# Helix 1 and Its Neighbours on an SseB-like Protein: Design Notes

The target was a type III secretion system (T3SS) SseB-like protein from Microbacterium; the sequence shown may be one domain of it.

Target sequence: MIAIRHVDDPEFVVALPSDEMDDAARWDWARGAVADTASRHGADAVRSDLAVEFAARAQAKISGEGAAGVLLYVPSWRVWTAVRVAVSDLEPTPQEVEAFVRPAALLPPQVRVTPELPIGRGASSTVLVSADPALGAVRWLFVPPGRGIRVDITPVTAPAVTATAALTEVFLSTVRIEGVDGARSAAFEPERLASPPDLEGRSWPEWAS

Starting design, a 79-residue minibinder: MVKLTKREKAVIKIAFHKVLIFMRMLAHFIKDKKKLKKTKKIYKKYKKLYKKFSDLSDDEIVEVYEKASKDLKEIVENN

Predicted starting complex, target first:
């Protein structure tokens, strides 16, 4: 429906096919994606059985949701994530904005204003998904006039989330969406969504004192 | 010797900040009092360095980020 374009650096990014695939085709594609990653980063860069299953599930989810997405490989941590970009032709309500940037979580998510991107300035939300195993995720929200752009990653280990989020923002810098020029809806104020600086302790219970 | 562009420094600063975020989040779930005290000490050290990020040389920026990332990994693996 809404056209989404992106430029994929083949060193880090494998495009997820948006088309529905039967199981055999999906697994053949997933094996190829893992093989491409292994050829670029070495055979031990990915654990092949788990990586193939991950890629197949990511493709199935993207095609089933009608979203765009990529697999993102983070070489410094030897982890994969799936980056999902969902575009709606309807502006989210303030309640939908809040629910997306502050999902129910173990601790309050930390929300920041994004750098300026071609799709605009938005809000990013850092979420602790699980404490054991320690998993983190990041979400991005952009609200151009008449649109909603929701971005998330499949959770990764907490230490890896930092590099993963940085590479995701590099990927997002290549994203272009039909009818989106970086303008923001007048109702969307990401600065008002941002968490107080967590380093000053104002947004979380005091445990250091 | 490392030279960083303005964009590279900004990306590392964001990543370093997320390391601190996760150290603090995970500390809420550390039950062992000795491990919690150690984690608080590590967090306070890097929080000071983050506040002075603009004063760090390019070499120091990379070194601090890599070491903070390693310390976070150890906190995760030991708890």
């Amino acid at each position: 429906m809404i056209a989404i374009r992106h430029v994929d650096d083949p060193e880090f990014v494998v495009a997820l096919p948006s088309d529905e695939m039967d199981d055999a085709a999906r697994w053949d594609w997933a094996r190829g994606a893992v093989a491409d990653t292994a050829s670029r980063h070495g055979a031990d860069a990915v654990r092949s059985d788990l990586a193939v299953e991950f890629a197949a599930r990511a493709q199935a989810k993207i095609s089933g949701e009608g979203a765009a997405g990529v697999l993102l490989y983070v070489p410094s941590w030897r982890v994969w994530t799936a980056v999902r970009v969902a575009v709606s032709d309807l502006e989210p309500t303030p309640q939908e904005v809040e629910a997306f940037v502050r999902p129910a979580a173990l601790l309050p998510p930390q929300v920041r204003v994004t750098p300026e991107l071609p799709i605009g300035r938005g809000a990013s939300s850092t979420v602790l998904v699980s404490a054991d195993p320690a998993l983190g995720a990041v979400r991005w929200l952009f609200v151009p006039p008449g649109r909603g752009i929701r971005v998330d990653i499949t959770p990764v280990t907490a230490p890896a989330v930092t590099a993963t989020a940085a590479l995701t923002e590099v990927f997002l810098s290549t994203v272009r969406i039909e009818g989106v020029d970086g303008a923001r809806s007048a109702a969307f104020e990401p600065e008002r969504l941002a968490s107080p600086p967590d380093l000053e302790g104002r947004s979380w219970p005091e445990w250091a004192s | 010797m490392v030279k960083l562009t303005k964009r590279e420094k900004a990306v590392i600063k964001i990543a370093f900040h997320k390391v601190l975020i996760f150290m603090r989040m995970l500390a809420h779930f550390i039950k062992d009092k000795k491990k919690l005290k150690k984690t608080k000490k590590i967090y306070k050290k890097y929080k000071k360095l983050y506040k002075k990020f603009s004063d760090l040389s390019d070499d120091e920026i990379v070194e601090v980020y890599e070491k903070a990332s390693k310390d976070l990994k150890e906190i995760v693996e030991n708890n």

Every structure and every binding outcome below was computed; none was measured in an experiment.

## The first helix over the target's strands

The first variant changed L to M at position 26, in helix 1 of the binder. It was inferior by the score, so the starting design remained the working design. L26 had packed against the target's L128 and A134, whereas M26 had no reliably predicted placement. Both side chains are hydrophobic, so a plausible reading is that the compact leucine suited this spot better than the more flexible methionine.

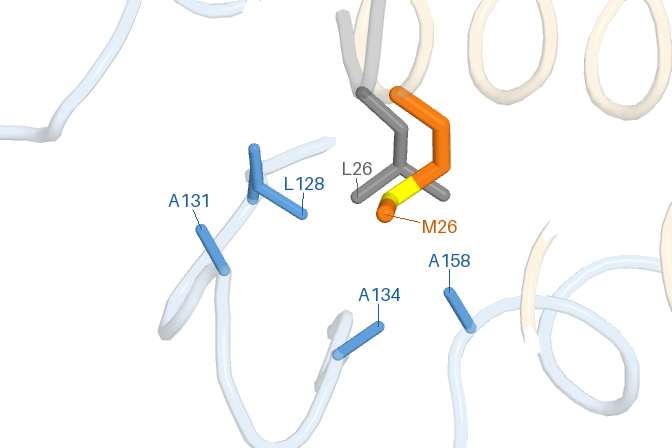
L to M at position 26, with the old side chain gray, the new one orange, and target residues L128, A131, A134 and A158 blue. Here and below, any dashes link polar atoms that lie close in one sampled model; the text counts only contacts that most of the models share.

The next variant carried K to R at position 18, also in helix 1. It was predicted to boost binding by a large margin and became the working design. K18 had hydrogen-bonded to the target's T126 and packed on T162 and A165. R18 kept the T126 bond, added one to S124, and packed on V138 and T162. Arginine keeps lysine's positive charge but can form more hydrogen bonds, which probably helped it engage two polar strand residues at once. Elsewhere, the binder's K47 lost its bond to the backbone of L199.

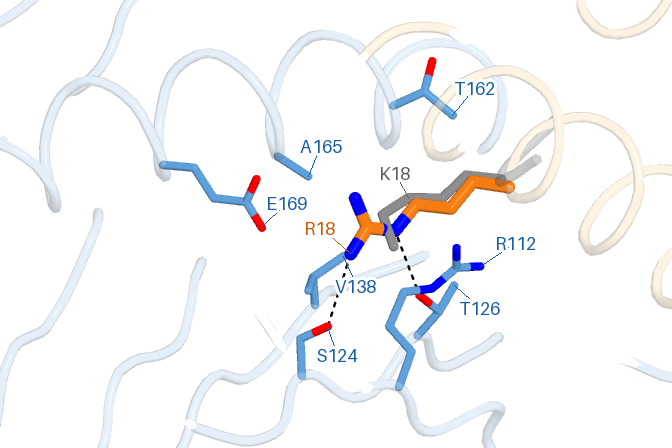
K to R at position 18, with target residues R112, S124, T126, V138, T162, A165 and E169.

One turn of thought away, at neighbouring position 17, H was replaced by S. Predicted affinity decreased, and the working design stayed as it was. H17 had hydrogen-bonded to the target's R112 and packed on R112 and L199; S17 retained only the hydrogen bond. Serine is much smaller than histidine, so it may have left this spot underfilled. The binder's I14 also exchanged its contact with R112 for one with P115.

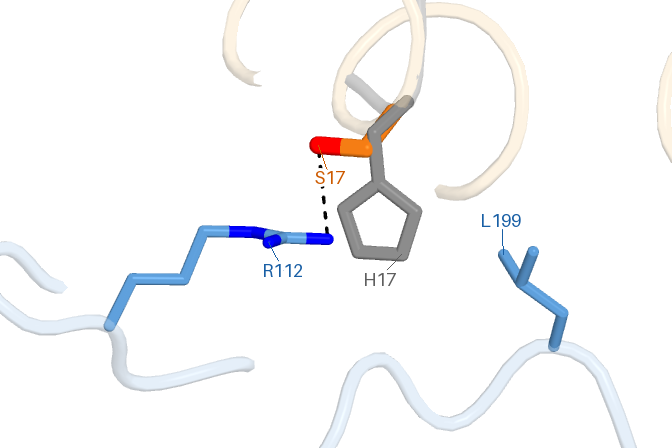
H to S at position 17, with target residues R112 and L199.

## The second helix and the L106–L107 loop

The substitution T to V at position 39 fell in helix 2. The variant was expected to be a stronger binder and became the working design. Neither T39 nor V39 had a steady contact with the target, so any benefit had to be indirect. The binder's V11, I14 and R18 gained packing on A166, P115 and A165 respectively, while K40 and Y43 lost hydrogen bonds to the backbones of A208 and L199. These mixed changes do not explain the result.

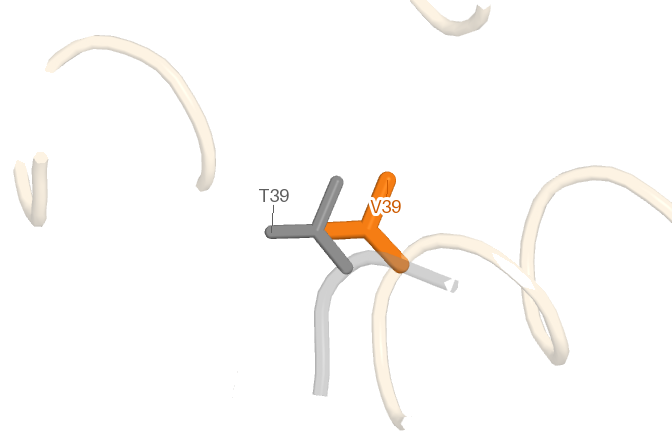
T to V at position 39, where no target residue is close enough to be drawn.

At position 29, near the end of helix 1, F was changed to W. This variant was predicted to destabilize the complex strongly, and it was not carried forward. F29 had packed on the target's L106, L107, L128 and A131, and W29 touched the same four residues. The contact list therefore shows little of the problem, apart from the loss of packing between the binder's Y43 and L199. Tryptophan's extra bulk may have fitted this hydrophobic site less comfortably.

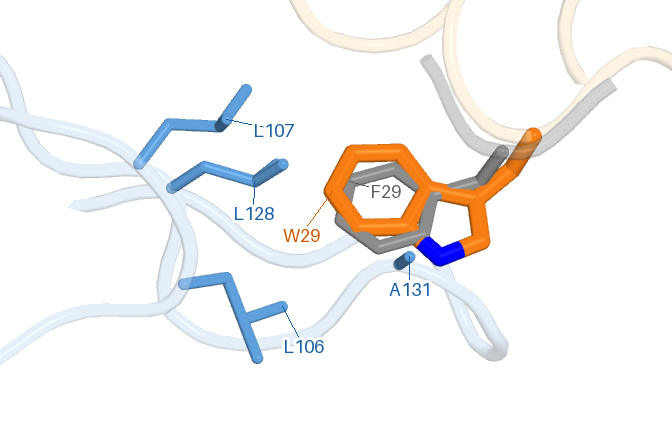
F to W at position 29, with target residues L106, L107, L128 and A131.

## Facing the helix that carries T162

Next came V to H at position 19, in helix 1. The variant was far inferior by the score, leaving the working design unchanged. V19 had packed on the target's T162; H19 kept that packing and added a hydrogen bond to the same residue. The binder's Y65, however, no longer packed on T162. Histidine is both larger and more polar than valine, and either property may have cost more than the extra bond returned.

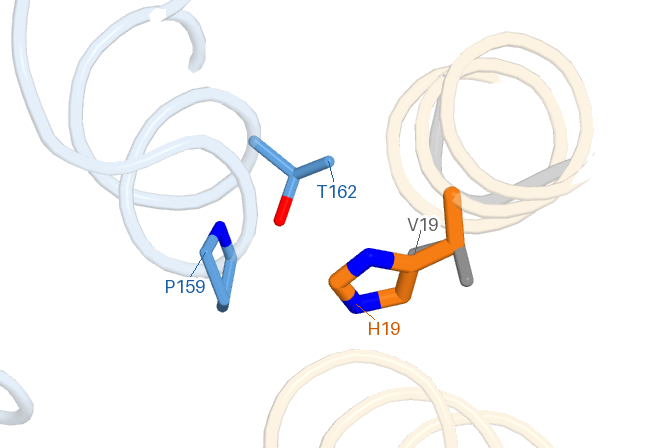
V to H at position 19, with target residues P159 and T162.

Position 15, one turn earlier in helix 1, was changed from A to L. The variant was predicted to diminish binding and was set aside. Both side chains packed on the target's T162. Around the substitution, V11 lost A166, I14 lost P115 and R18 lost A165, while R18 came close to the like-charged R112. The larger leucine may have disturbed these neighbours, although it made no new contact of its own.

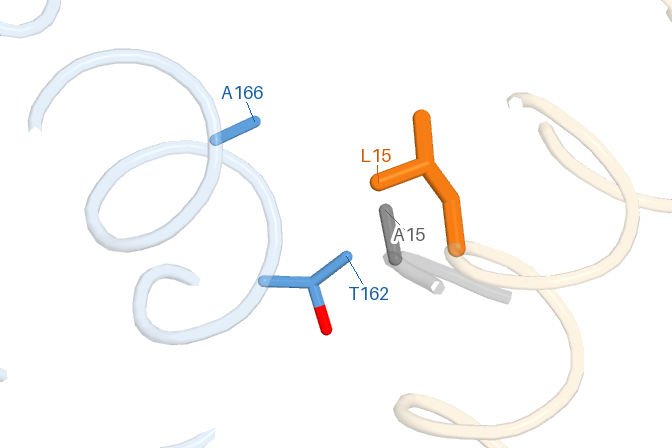
A to L at position 15, with target residues T162 and A166.

## The W204–A208 loop

Two substitutions were made together: H to D at position 28 in helix 1, and L to H at position 36 in helix 2. The pair was expected to be a much weaker binder, so the working design was kept. H28 had packed on the target's L107, W204 and P205, and L36 had made only light contact with W207. Neither replacement had a reliably predicted placement. Exchanging an aromatic ring for a small acid and a hydrophobic side chain for a polar one may have weakened this patch, but the two effects cannot be separated.

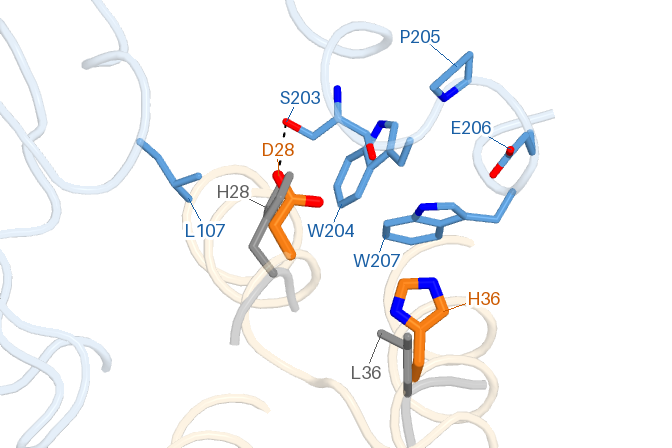
H to D at position 28 and L to H at position 36, with target residues L107, S203, W204, P205, E206 and W207.

At position 24 in helix 1, R was replaced by I. Predicted affinity increased, and the variant became the working design. R24 had packed on the target's W204 and W207; I24 packed on W204 and A208. Isoleucine can pack against such a surface without bringing a charge to it, which may have helped. Nearby in helix 2, Y43 gained packing on A208, and K47 gained hydrogen bonds to the backbones of A208 and S209.

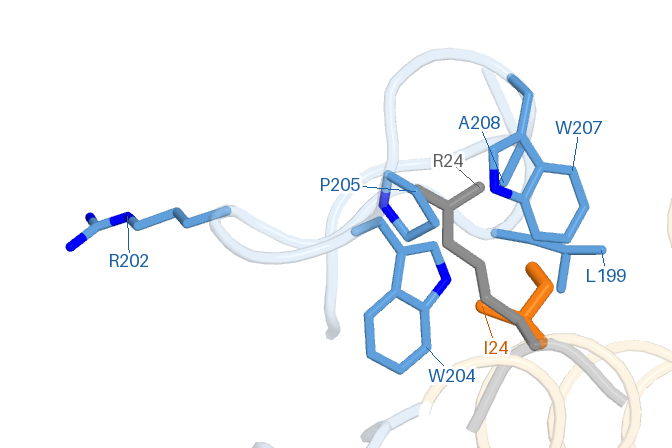
R to I at position 24, with target residues L199, R202, W204, P205, W207 and A208.

The following variant joined Y to R at position 43 with K to Q at position 51, both in helix 2. By the score it was level with the working design, which was retained. Y43 had packed on the target's W207 and A208 and hydrogen-bonded to the backbone of A208. R43 instead formed a salt bridge with E206. Position 51 had no steady target contact before or after. The new charge pairing may have roughly offset the lost tyrosine contacts, though the paired edits leave that unproven.

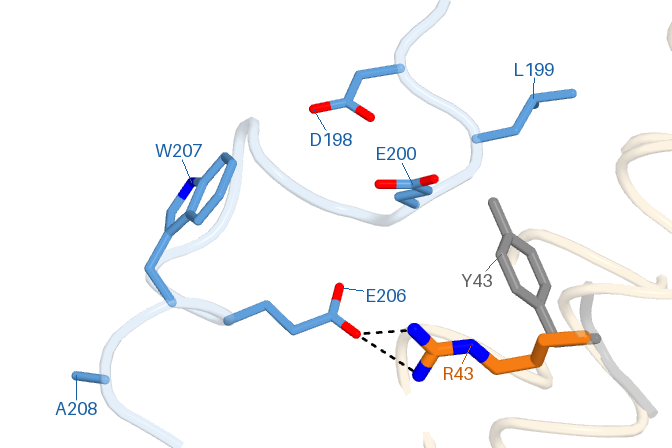
Y to R at position 43, with target residues D198, L199, E200, E206, W207 and A208.

## Along helix 1, from P115 to L107

At position 14, I was changed to Y. The variant was predicted to destabilize the complex strongly and was not adopted. I14 had packed on the target's R112 and P115. Y14 kept both contacts, and its side chain added hydrogen bonds to S124 and to the backbone of V113; the residue's own backbone also bonded to R112. Meanwhile V11, A15 and R18 lost packing on A166, T162 and A165. Tyrosine's greater size may have disrupted that neighbouring packing, at a price the added bonds did not repay.

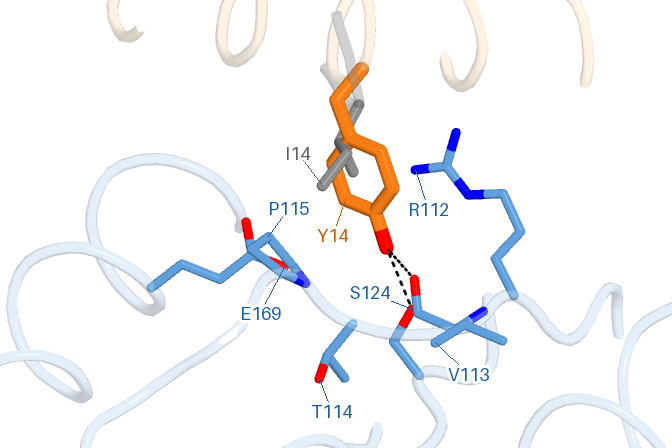
I to Y at position 14, with target residues R112, V113, T114, P115, S124 and E169.

Position 25, farther along helix 1, was changed from M to R. Predicted affinity decreased greatly, and the working design stood. M25 had packed on the target's L107 and L128, while R25 had no dependable predicted placement. A positive charge is a poor match for two leucines, which offers a likely reason.

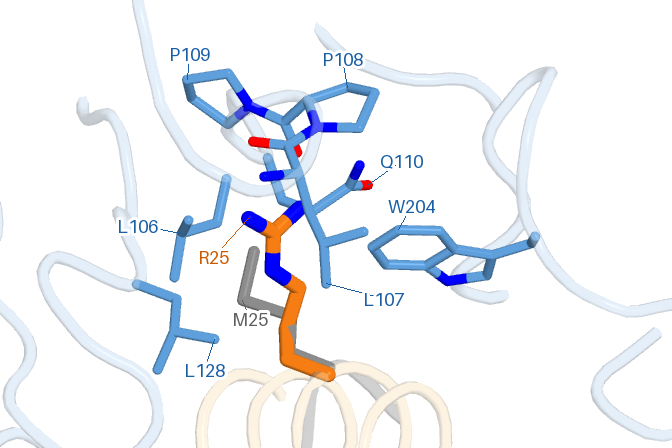
M to R at position 25, the variant laid onto the earlier design's pose, with target residues L106, L107, P108, P109, Q110, L128 and W204.

Another double variant combined F to G at position 29 with Y to F at position 50, in helix 2. It was far inferior by the score and was discarded. F29 had packed on the target's L106, L107, L128 and A131; glycine has no side chain with which to replace those contacts. Y50 had only grazed R112, and F50 had no clear placement. The missing bulk at position 29 is a reasonable suspect, but the pair does not isolate it.

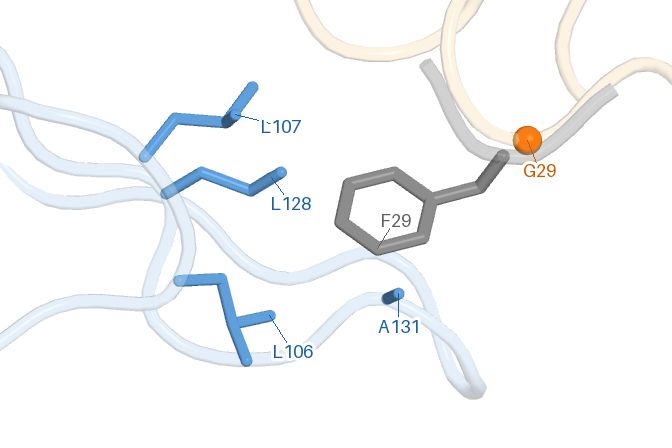
F to G at position 29, with target residues L106, L107, L128 and A131.

V to F was then tried at position 19. The variant was expected to be a much weaker binder, and the working design was unchanged. V19 had packed on the target's T162, but the model gave F19 no trustworthy position there. Phenylalanine is hydrophobic like valine but much larger, so limited room near T162 is a plausible cause.

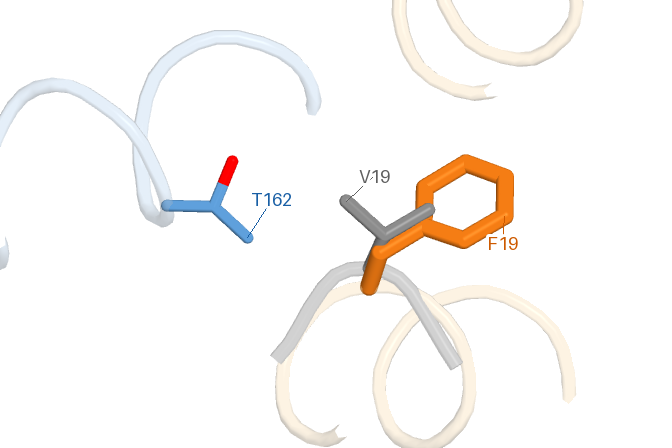
V to F at position 19, with target residue T162.

Position 25 was revisited with M to L. This variant was predicted to diminish binding by a wide margin, and it was not carried forward. L25 packed on the target's L107 and L128 just as M25 had. The only listed loss was packing between the binder's F22 and V127, which hardly accounts for so large a drop. Methionine's longer, more flexible side chain may simply have suited the site better.

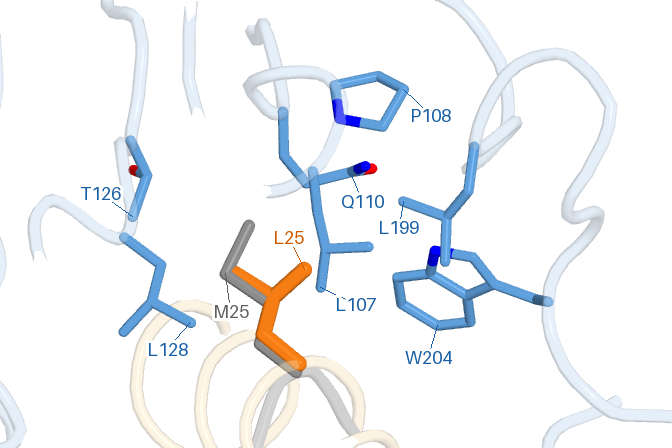
M to L at position 25, with target residues L107, P108, Q110, T126, L128, L199 and W204.

## Helix 2 and the upper face of helix 1

At position 43 in helix 2, Y was changed to L. The variant was far inferior by the score, so the working design held. Y43 had packed on the target's W207 and A208 and hydrogen-bonded to the backbone of A208; L43 packed on W204 instead. Leucine has neither an aromatic ring nor a hydrogen-bonding group, a likely part of the loss. V11, I14 and A15 also lost contacts with A166, P115 and T162, despite a new salt bridge from K51 to E200.

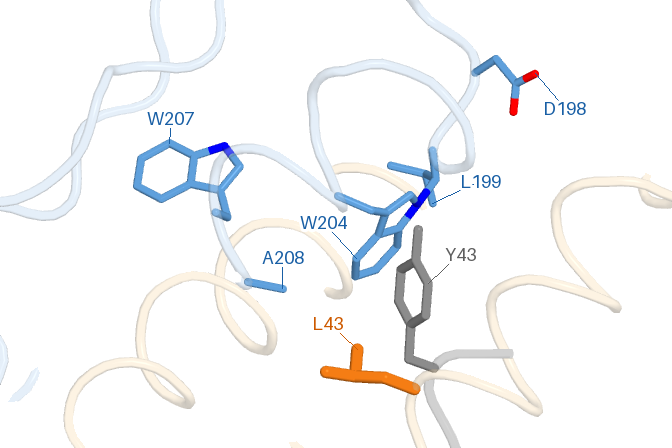
Y to L at position 43, with target residues D198, L199, W204, W207 and A208.

The next variant paired H to N at position 17 with I to R at position 24, both in helix 1. It was predicted to boost binding and became the working design. N17 kept the hydrogen bond to the target's R112 without the packing H17 had made there. R24 packed on W204 and W207, replacing I24's contacts with W204 and A208. Farther up the helix, R7 gained a hydrogen bond to the backbone of E116, and A10 gained packing on P115. The pair alone assigns no credit. However, it restored the arginine present before the R to I substitution, so the new design differed from that earlier, lower-ranked one only by N17. That comparison favors asparagine over histidine when R24 is present.

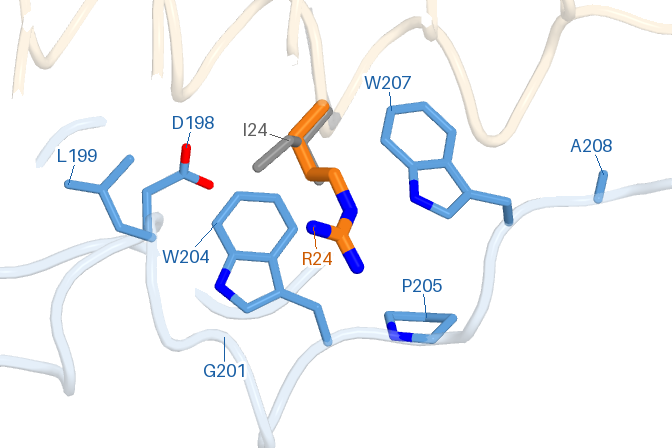
I to R at position 24, with target residues D198, L199, G201, W204, P205, W207 and A208.

The variant that followed combined R to Y at position 18 with R to F at position 24. It was expected to be a weaker binder, and the working design was kept. R18 had hydrogen-bonded to the target's S124 and T126 and formed a salt bridge with E169. Y18 retained packing on V138, T162 and A165 but had only a hydrogen bond to E169. F24 packed on Q110 and W204 rather than W204 and W207. Losing the positive charge opposite E169 may have hurt, but position 24 changed too.

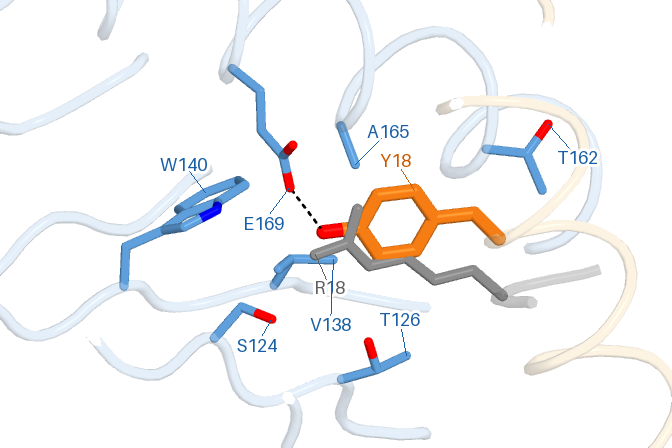
R to Y at position 18, with target residues S124, T126, V138, W140, T162, A165 and E169.

## The selected complex

The best design overall was the variant with N17 and R24, predicted to be a far stronger binder than the starting design. It differed from the start by H to N at position 17, K to R at position 18 and T to V at position 39.

Final design: MVKLTKREKAVIKIAFNRVLIFMRMLAHFIKDKKKLKKVKKIYKKYKKLYKKFSDLSDDEIVEVYEKASKDLKEIVENN

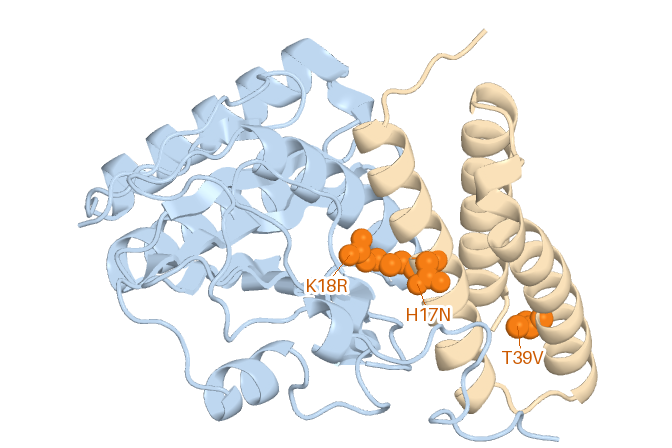
The whole final complex, with the target pale blue, the binder pale orange, and side chains that differ from the start shown as orange spheres.

## What this target wants from a binder

The predictions favor a first helix that matches each part of the target's surface with a different kind of side chain. Around L107 and L128, they favor methionine at position 25, phenylalanine at 29 and leucine at 26. Even hydrophobic replacements lost ground there, so greasiness alone is not enough. A charge at position 25 is best avoided.

Near T162, valine at 19 and alanine at 15 fared better than the larger side chains tried. Isoleucine at 14 likewise outperformed tyrosine, despite tyrosine's additional hydrogen bonds. Arginine at 18 suits the polar S124 and T126, with acidic E169 close by; its gain over lysine was clear, while the tyrosine test was clouded by a second edit. At 17, asparagine is favored beside R24, and serine is not.

Around W204, W207 and A208, tyrosine at 43 is much preferred to leucine, while arginine there, tested with another edit, came out level. Position 24 remains open: isoleucine surpassed arginine beside H17, but isoleucine was never tested beside N17. The acid at 28 is a doubtful choice, since it was tried only alongside a change at 36. Finally, V39 shows that a helpful substitution need not touch the target, though its contacts do not reveal why.